Side chains at the interface between a nanobody and a DUF3630 family protein

Our target is a DUF3630 family protein from Leptospira gomenensis, possibly a single domain of it: MQKYSWYRNEKGIYLCLSEYDSYDSFDEALDLIYKLLNCSFTEPIDAGYMKISDFNYEEEKLTLVFHEDLGCSIFGSFTQEETLKKIASLLPELKET

Our starting nanobody, numbered sequentially along the chain, is: QVQLQESGGGLVQAGGSLRLSCAASGSISSFVRMDWDRQAPGKQRELVATITARGRITYADSVKGRFTISRDNAKNTVYLQMNSLKPEDTAVYYCNAKELLDPLEEKDYWGQGTQVTVSS

Predicted starting complex, target first:
């Protein structure tokens, strides 16, 4: 299993975090990103089927998302693709697979 | 705007099989979820099968073991293989897709439906 994957549409790019695929894993994903990037998050908006929180990395706003059909991901615009690729390169290896 | 077109419906004897297709006018790789729903005359629309972007597949209890949903991204098409058909499966079958644009904006697409009629 890859540690991440990409989902793209007309509005932007989602960096999907393969190991974080549930509502409960949102807090785990948030903690991971905090440790990797030393960033702070806005208070999450929680609709149950979806949960989101914004953070800034290198002066760019990005959004941590949980969606029931997509899992946890980081959303950015097309101009932020290189920033998302940089974040992807920092993700830890899958330890037990 | 993406359009969905169902095909493959028709009249079939009980115990028979049909394969429905839902062809999209654009890429289906941008959909977080694709569903097959059905509606019989005078009844509420019923979710039949779901396939998500992460590959999670679910079925209504009434069709599990008989129906199979699948997708072919190269053809931008989702299929519903329907085996061991029963008169109770008679309905108009609709394809539905959901696209998550930015985190606060979802888009919903529906096909026009295809009739499936199962005679006893």
């Amino acid at each position: 299993m890859q540690k991440y994957s990409w989902y793209r549409n007309e509005k932007g790019i989602y960096l999907c975090l393969s190991e974080y695929d549930s509502y409960d894993s949102f807090d785990e994903a948030l903690d991971l990103i905090y440790k990797l990037l030393n960033c702070s998050f806005t208070e999450p908006i929680d609709a149950g089927y979806m949960k989101i929180s914004d953070f800034n990395y290198e002066e760019e706003k990005l959004t941590l998302v949980f969606h029931e059909d997509l899992g946890c991901s980081i959303f950015g615009s097309f101009t932020q693709e290189e920033t998302l690729k940089k974040i992807a390169s920092l993700l830890p290896e899958l330890k037990e697979t | 705007q993406v359009q969905l077109q169902e095909s493959g419906g028709g009249l079939v004897q009980a115990g028979g099989s049909l394969r429905l297709s839902c062809a999209a006018s654009g890429s289906i790789s941008s959909f977080v979820r694709m569903d097959w729903d059905r509606q019989a005359p005078g009844k509420q629309r019923e979710l039949v099968a779901t396939i998500t972007a992460r590959g999670r597949i679910t079925y209504a209890d009434s069709v599990k073991g008989r129906f199979t949903i699948s997708r072919d991204n190269a053809k931008n098409t989702v299929y519903l293989q329907m085996n061991s058909l029963k008169p109770e499966d008679t309905a108009v079958y609709y394809c539905n897709a959901k696209e998550l644009l930015d985190p606060l904006e979802e888009k919903d697409y529906w096909g026009q439906g295809t009739q499936v009629t199962v005679s006893s």

Every structure and outcome here is computed by a model, not measured in an assay.

We begin with P103F, in CDR3. Relative to the template, meaning our best design so far, it is predicted to make the nanobody a poorer binder. The proline rests on the target's T63, V65 and F75, and phenylalanine adds M50 and I52. Nearby, though, the binder's L101 loses its backbone hydrogen bond to target N9, so fitting the ring may come at a cost to the loop.

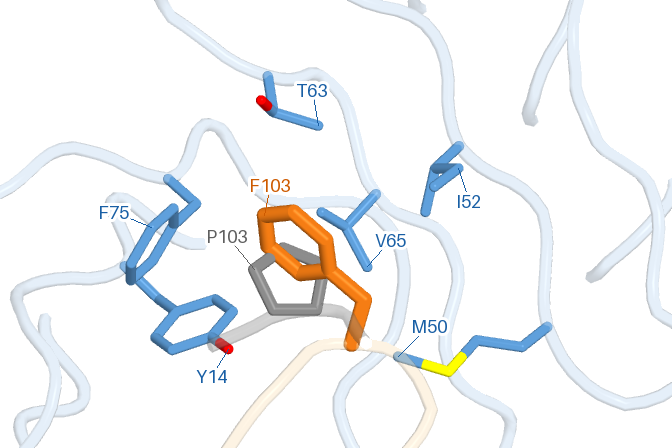
P103F beside target Y14, M50, I52, T63, V65 and F75, with the old side chain gray, the new one orange and target residues blue. Here and below, any dashes link polar atoms that lie close in one sampled model; only those that persist from model to model count as bonds in the text.

For E106D, also in CDR3, the predicted binding outlook is negative. The shorter acid still hydrogen-bonds to target H67, but the binder's E105 loses its salt bridge to target K11. Perhaps the loop has to adjust to make up the missing length.

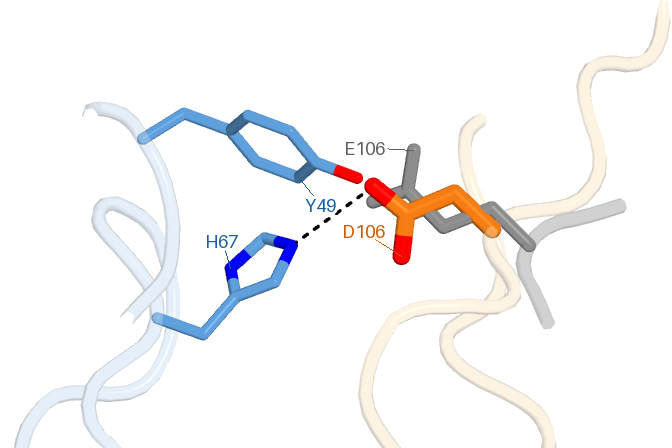
E106D with target Y49 and H67.

Now take L101I/P103F/E106G. What this does to binding, in the prediction, is weaken it greatly. F103 finds a broad hydrophobic surface, but isoleucine lacks L101's backbone hydrogen bonds to target N9 and Y14, and glycine gives up the bond to target H67. Either loss could matter, and we cannot separate them.

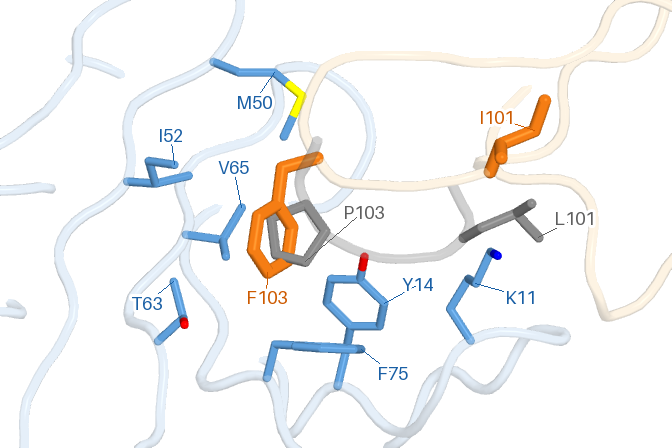
P103F and L101I with target K11, Y14, M50, I52, T63, V65 and F75.

From what the model says, L104F likely has little effect on binding. This CDR3 leucine lies against target I52, and the larger ring also reaches I45. The extra contact brings no clear benefit, so we keep the starting template.

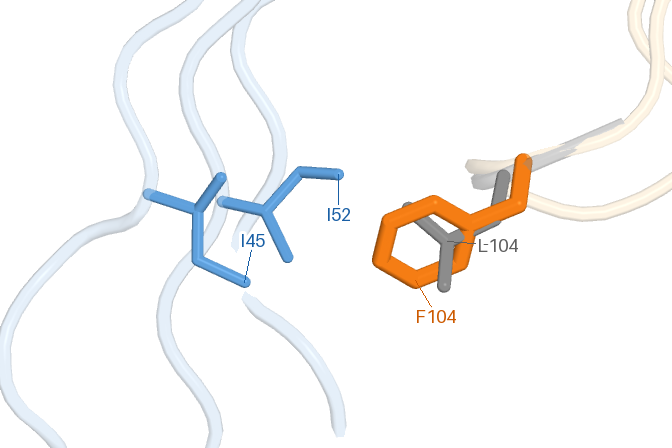
L104F with target I45 and I52.

Relative to the template, K98R/P103F/L104F makes the nanobody a better predicted binder. F103 covers the target's Y14, M50, I52, T63, V65 and F75. F104 now lies across I45, A47, M50 and I52, and its backbone hydrogen-bonds to target Y49. Also in CDR3, R98 just grazes target E68 and D69, where lysine made no steady contact, while L101 loosens its hold on target N9 and E10.

Notice that neither phenylalanine helped alone. The rings may seat each other on this hydrophobic patch, though the arginine could also contribute. All three substitutions go into the new template.

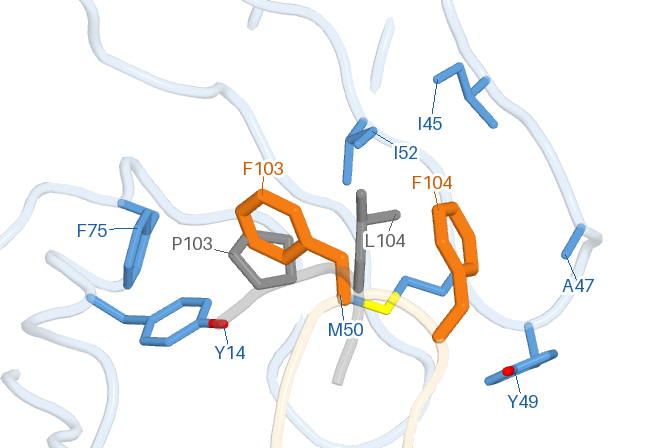
P103F and L104F with target Y14, I45, A47, Y49, M50, I52 and F75.

The predicted outlook for S29H/F103H/E106M is strongly negative. The model cannot place this design with confidence, so we have only the old contacts to go on. S29, in CDR1, hardly meets the target. F103, however, trades its hydrophobic ring for a more polar one, and methionine cannot reproduce glutamate's hydrogen bond to target H67. Those two are plausible suspects.

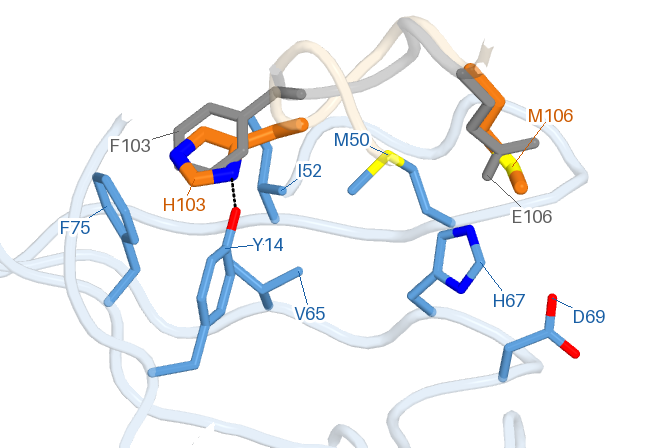
F103H and E106M with target Y14, M50, I52, V65, H67, D69 and F75.

What R54K/L100I/F104Q is expected to do to binding is weaken it severely. Again, no reliable binding geometry emerges. In the template, R54 of CDR2 hydrogen-bonds to the backbone of target S18, Y20 and L70, a network that lysine's single amino group would struggle to copy. The design also reshapes L100, which sits against target Y14, M50 and H67, and makes position 104 polar. Any of these could be responsible.

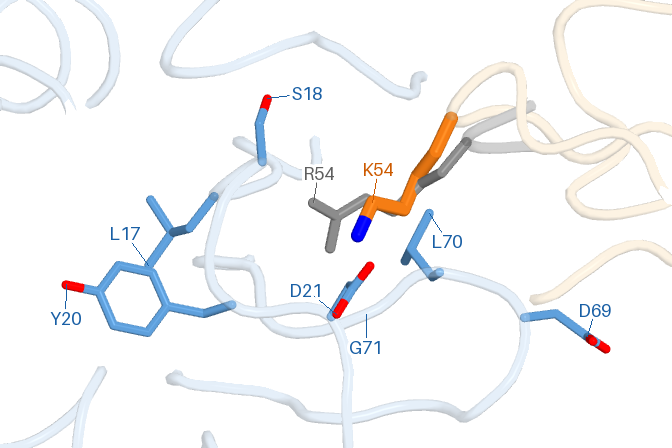
R54K with target L17, S18, Y20, D21, D69, L70 and G71.

According to the model, S30H/A53P/L100F likely diminishes binding by a wide margin. In CDR1, histidine loses S30's backbone hydrogen bond to target Y7. In CDR2, proline presses on target D69, which alanine only brushed, and in CDR3, F100 adds contact with target L70. The whole nanobody shifts, and its V32 comes away from target Y7, H67 and D69. The new contacts apparently do not repay that displacement.

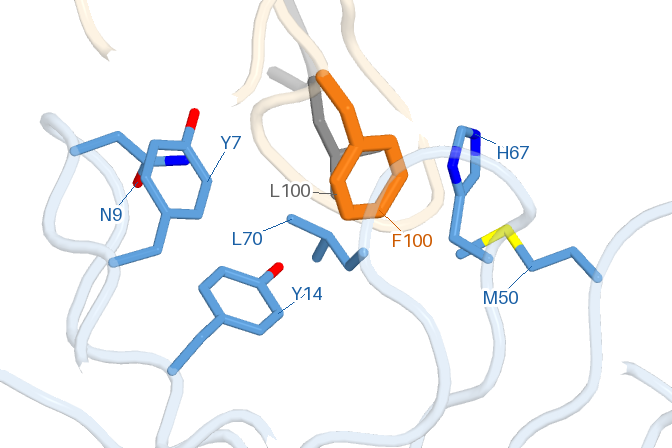
L100F with target Y7, N9, Y14, M50, H67 and L70.

Compared with the template, F103K gives a much poorer predicted binder. Lysine forms a salt bridge with the target's D54, but it also approaches the target's positively charged K61, and of the ring's packing partners it keeps only I52 and T63. A salt bridge seems a poor exchange for that hydrophobic coverage.

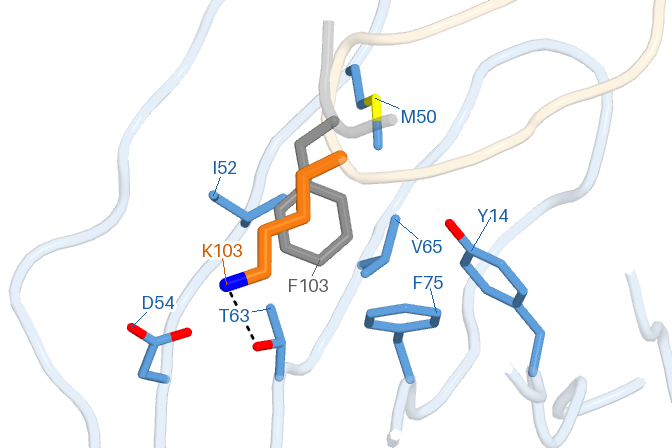
F103K with target Y14, M50, I52, D54, T63, V65 and F75.

For S30R, the predicted binding outlook is positive. The backbone hydrogen bond to target Y7 survives, and the long, positive side chain reaches target E10 to form a salt bridge. Here the charge pair comes without sacrificing another contact, which probably explains the gain. R30 joins the template.

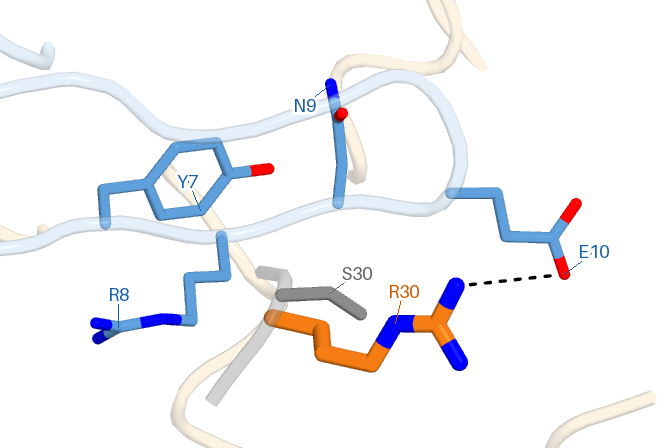
S30R with target Y7, R8, N9 and E10.

What L100F does by itself to predicted binding is weaken it sharply. The ring keeps leucine's partners, target Y14, M50 and H67, and adds Y7, but the backbone hydrogen bond to target N9 disappears. The binder's V32 and D102 also lose their packing against target L70 and K11, respectively. Together with the earlier shifted design, this suggests that a ring here disturbs the surrounding fit.

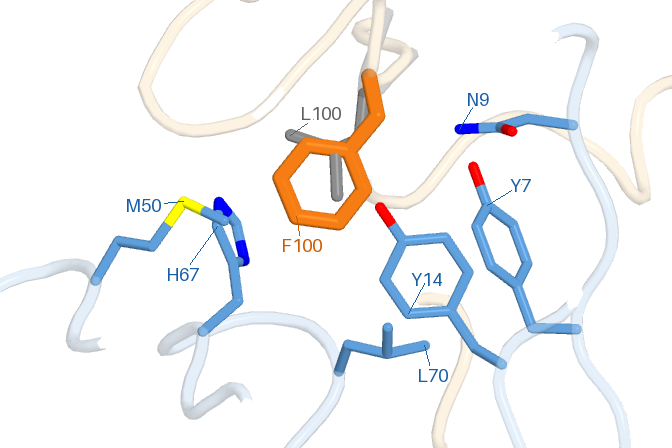
L100F with target Y7, N9, Y14, M50, H67 and L70.

From what the model says, F103S likely diminishes binding greatly. The small, polar serine just skims target M50 and leaves the rest of the ring's patch uncovered. A new salt bridge between binder R33 and target E68 evidently does not compensate.

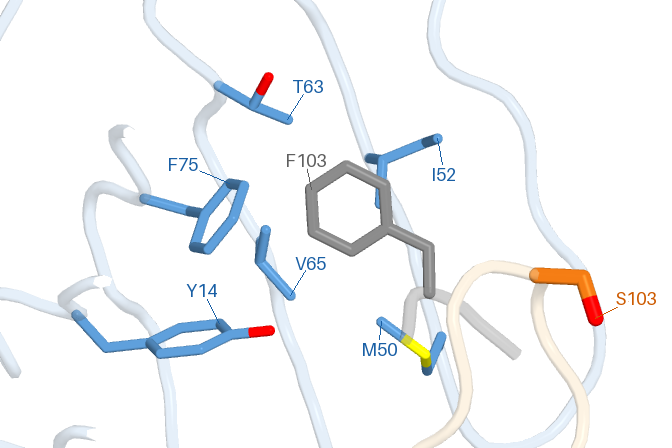
F103S with target Y14, M50, I52, T63, V65 and F75.

Relative to the template, S29R/L101T/F103V is predicted to be a far poorer binder. Positions 29 and 101 are marginal contacts both before and after. The conspicuous change is at 103, where valine scarcely reaches target I52. That suggests a hydrophobic side chain also needs size here, although this design does not isolate the valine.

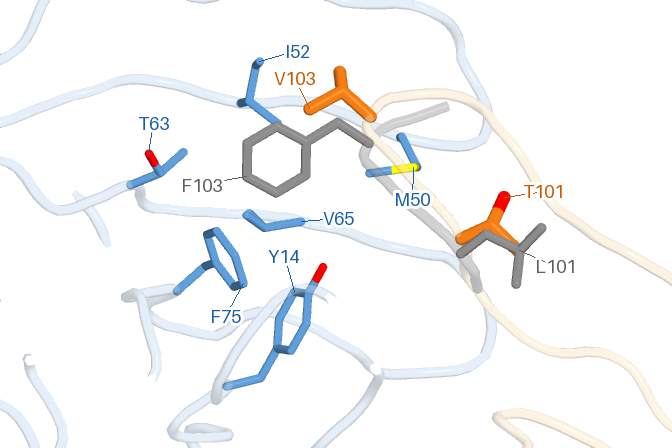
F103V and L101T with target Y14, M50, I52, T63, V65 and F75.

With L100F/F104L/E106A, the computed outlook is very unfavorable. The model settles on no dependable arrangement. We have seen L100F hurt alone, and this design also removes the ring lying on target I45, A47, M50 and I52, along with the acid that bonds to target H67.

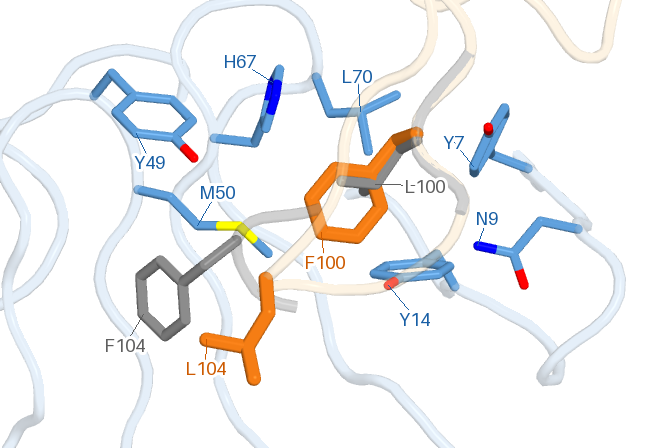
L100F and F104L, laid onto the earlier design's pose, with target Y7, N9, Y14, Y49, M50, H67 and L70.

What F103E does to binding, as modelled, is weaken it considerably. Glutamate packs only against target I52, and the neighboring binder residue F104 loses target M50. A charged group seems ill suited to this largely nonpolar surface, whichever sign it carries.

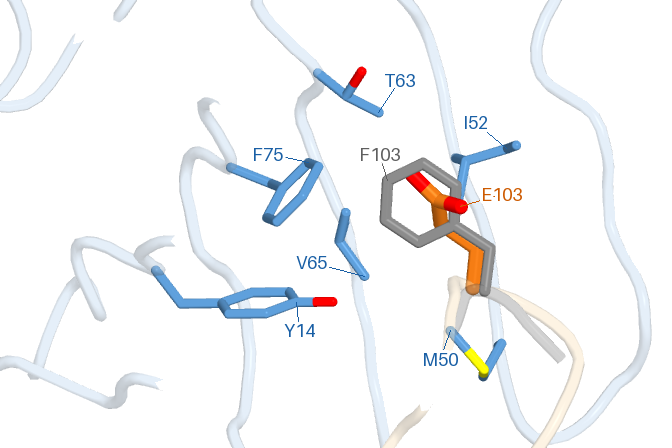
F103E with target Y14, M50, I52, T63, V65 and F75.

The model says F104Y likely reduces binding a great deal. We add only a hydroxyl, yet the residue loses target I45, A47 and I52 and its backbone bond to Y49, keeping just M50. Presumably the hydroxyl cannot be accommodated where the phenylalanine sits, and the ring is pushed aside.

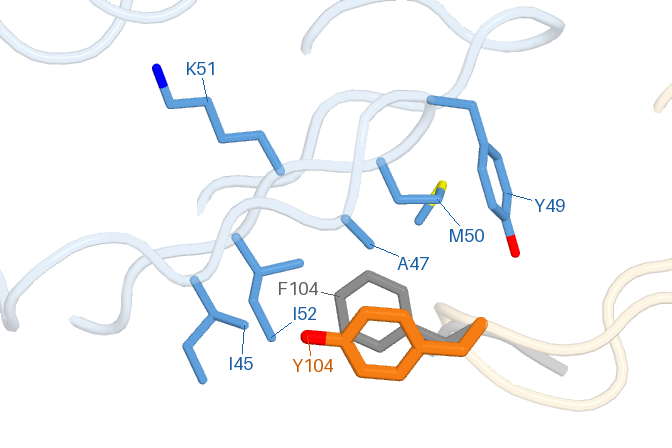
F104Y with target I45, A47, Y49, M50, K51 and I52.

Against the template, E106Y yields a much weaker predicted binder. Tyrosine still hydrogen-bonds to target H67 and even packs against it. But it drops glutamate's contact with target Y49, and the binder's F104 loses both target I45 and its bond to Y49. As with aspartate, keeping the H67 bond is not enough, and the side chain's shape appears to matter to its neighbors.

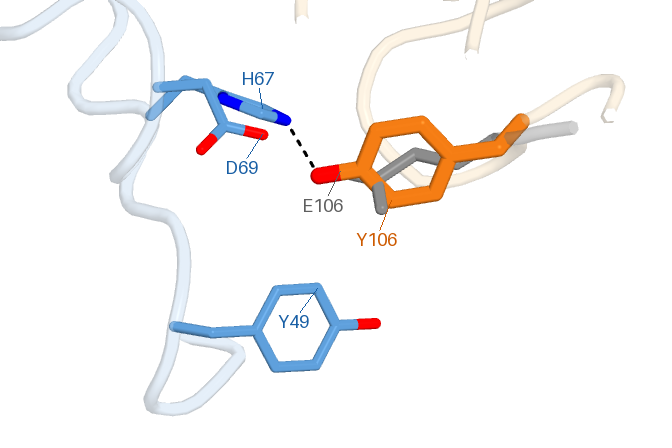
E106Y with target Y49, H67 and D69.

For F31Y, the predicted binding outlook is neutral. Either ring at this CDR1 position only grazes target Y7, so the hydroxyl has little to gain or disturb. The template stays as it is.

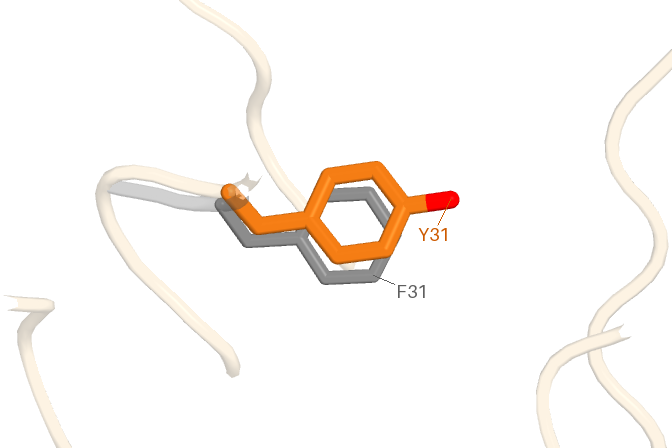
F31Y, with no target residue close enough to be drawn.

Our best design, then, carries S30R/K98R/P103F/L104F. It is predicted to bind far better than the starting nanobody, with a confidently modelled interface, and its sequence is: QVQLQESGGGLVQAGGSLRLSCAASGSISRFVRMDWDRQAPGKQRELVATITARGRITYADSVKGRFTISRDNAKNTVYLQMNSLKPEDTAVYYCNARELLDFFEEKDYWGQGTQVTVSS

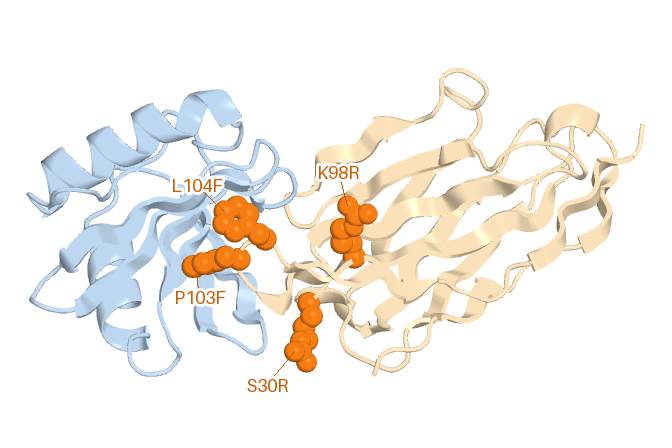
The whole final complex, with the target pale blue, the binder pale orange and the side chains that differ from the start as orange spheres.

So what does this target want from a binder? The predictions favor phenylalanines at binder positions 103 and 104, introduced together and alongside R98, covering the target's patch around M50, I52, V65 and F75. They favor leucine at 100, against target Y14, M50 and H67, and glutamate at 106, bonded to target H67. Around that core, they favor arginine at 30, paired with target E10. The modelled interface also rests on binder V32 and R33 beside target D69, and on binder R54 bonded to the target's backbone, though none of these was varied alone.

Once the two rings are in place, the predictions argue against small, polar or charged residues at 103, tyrosine at 104 and phenylalanine at 100. They also disfavor shortening the acid at 106 or exchanging it for tyrosine. Above all, they favor added contacts that leave the neighboring ones intact.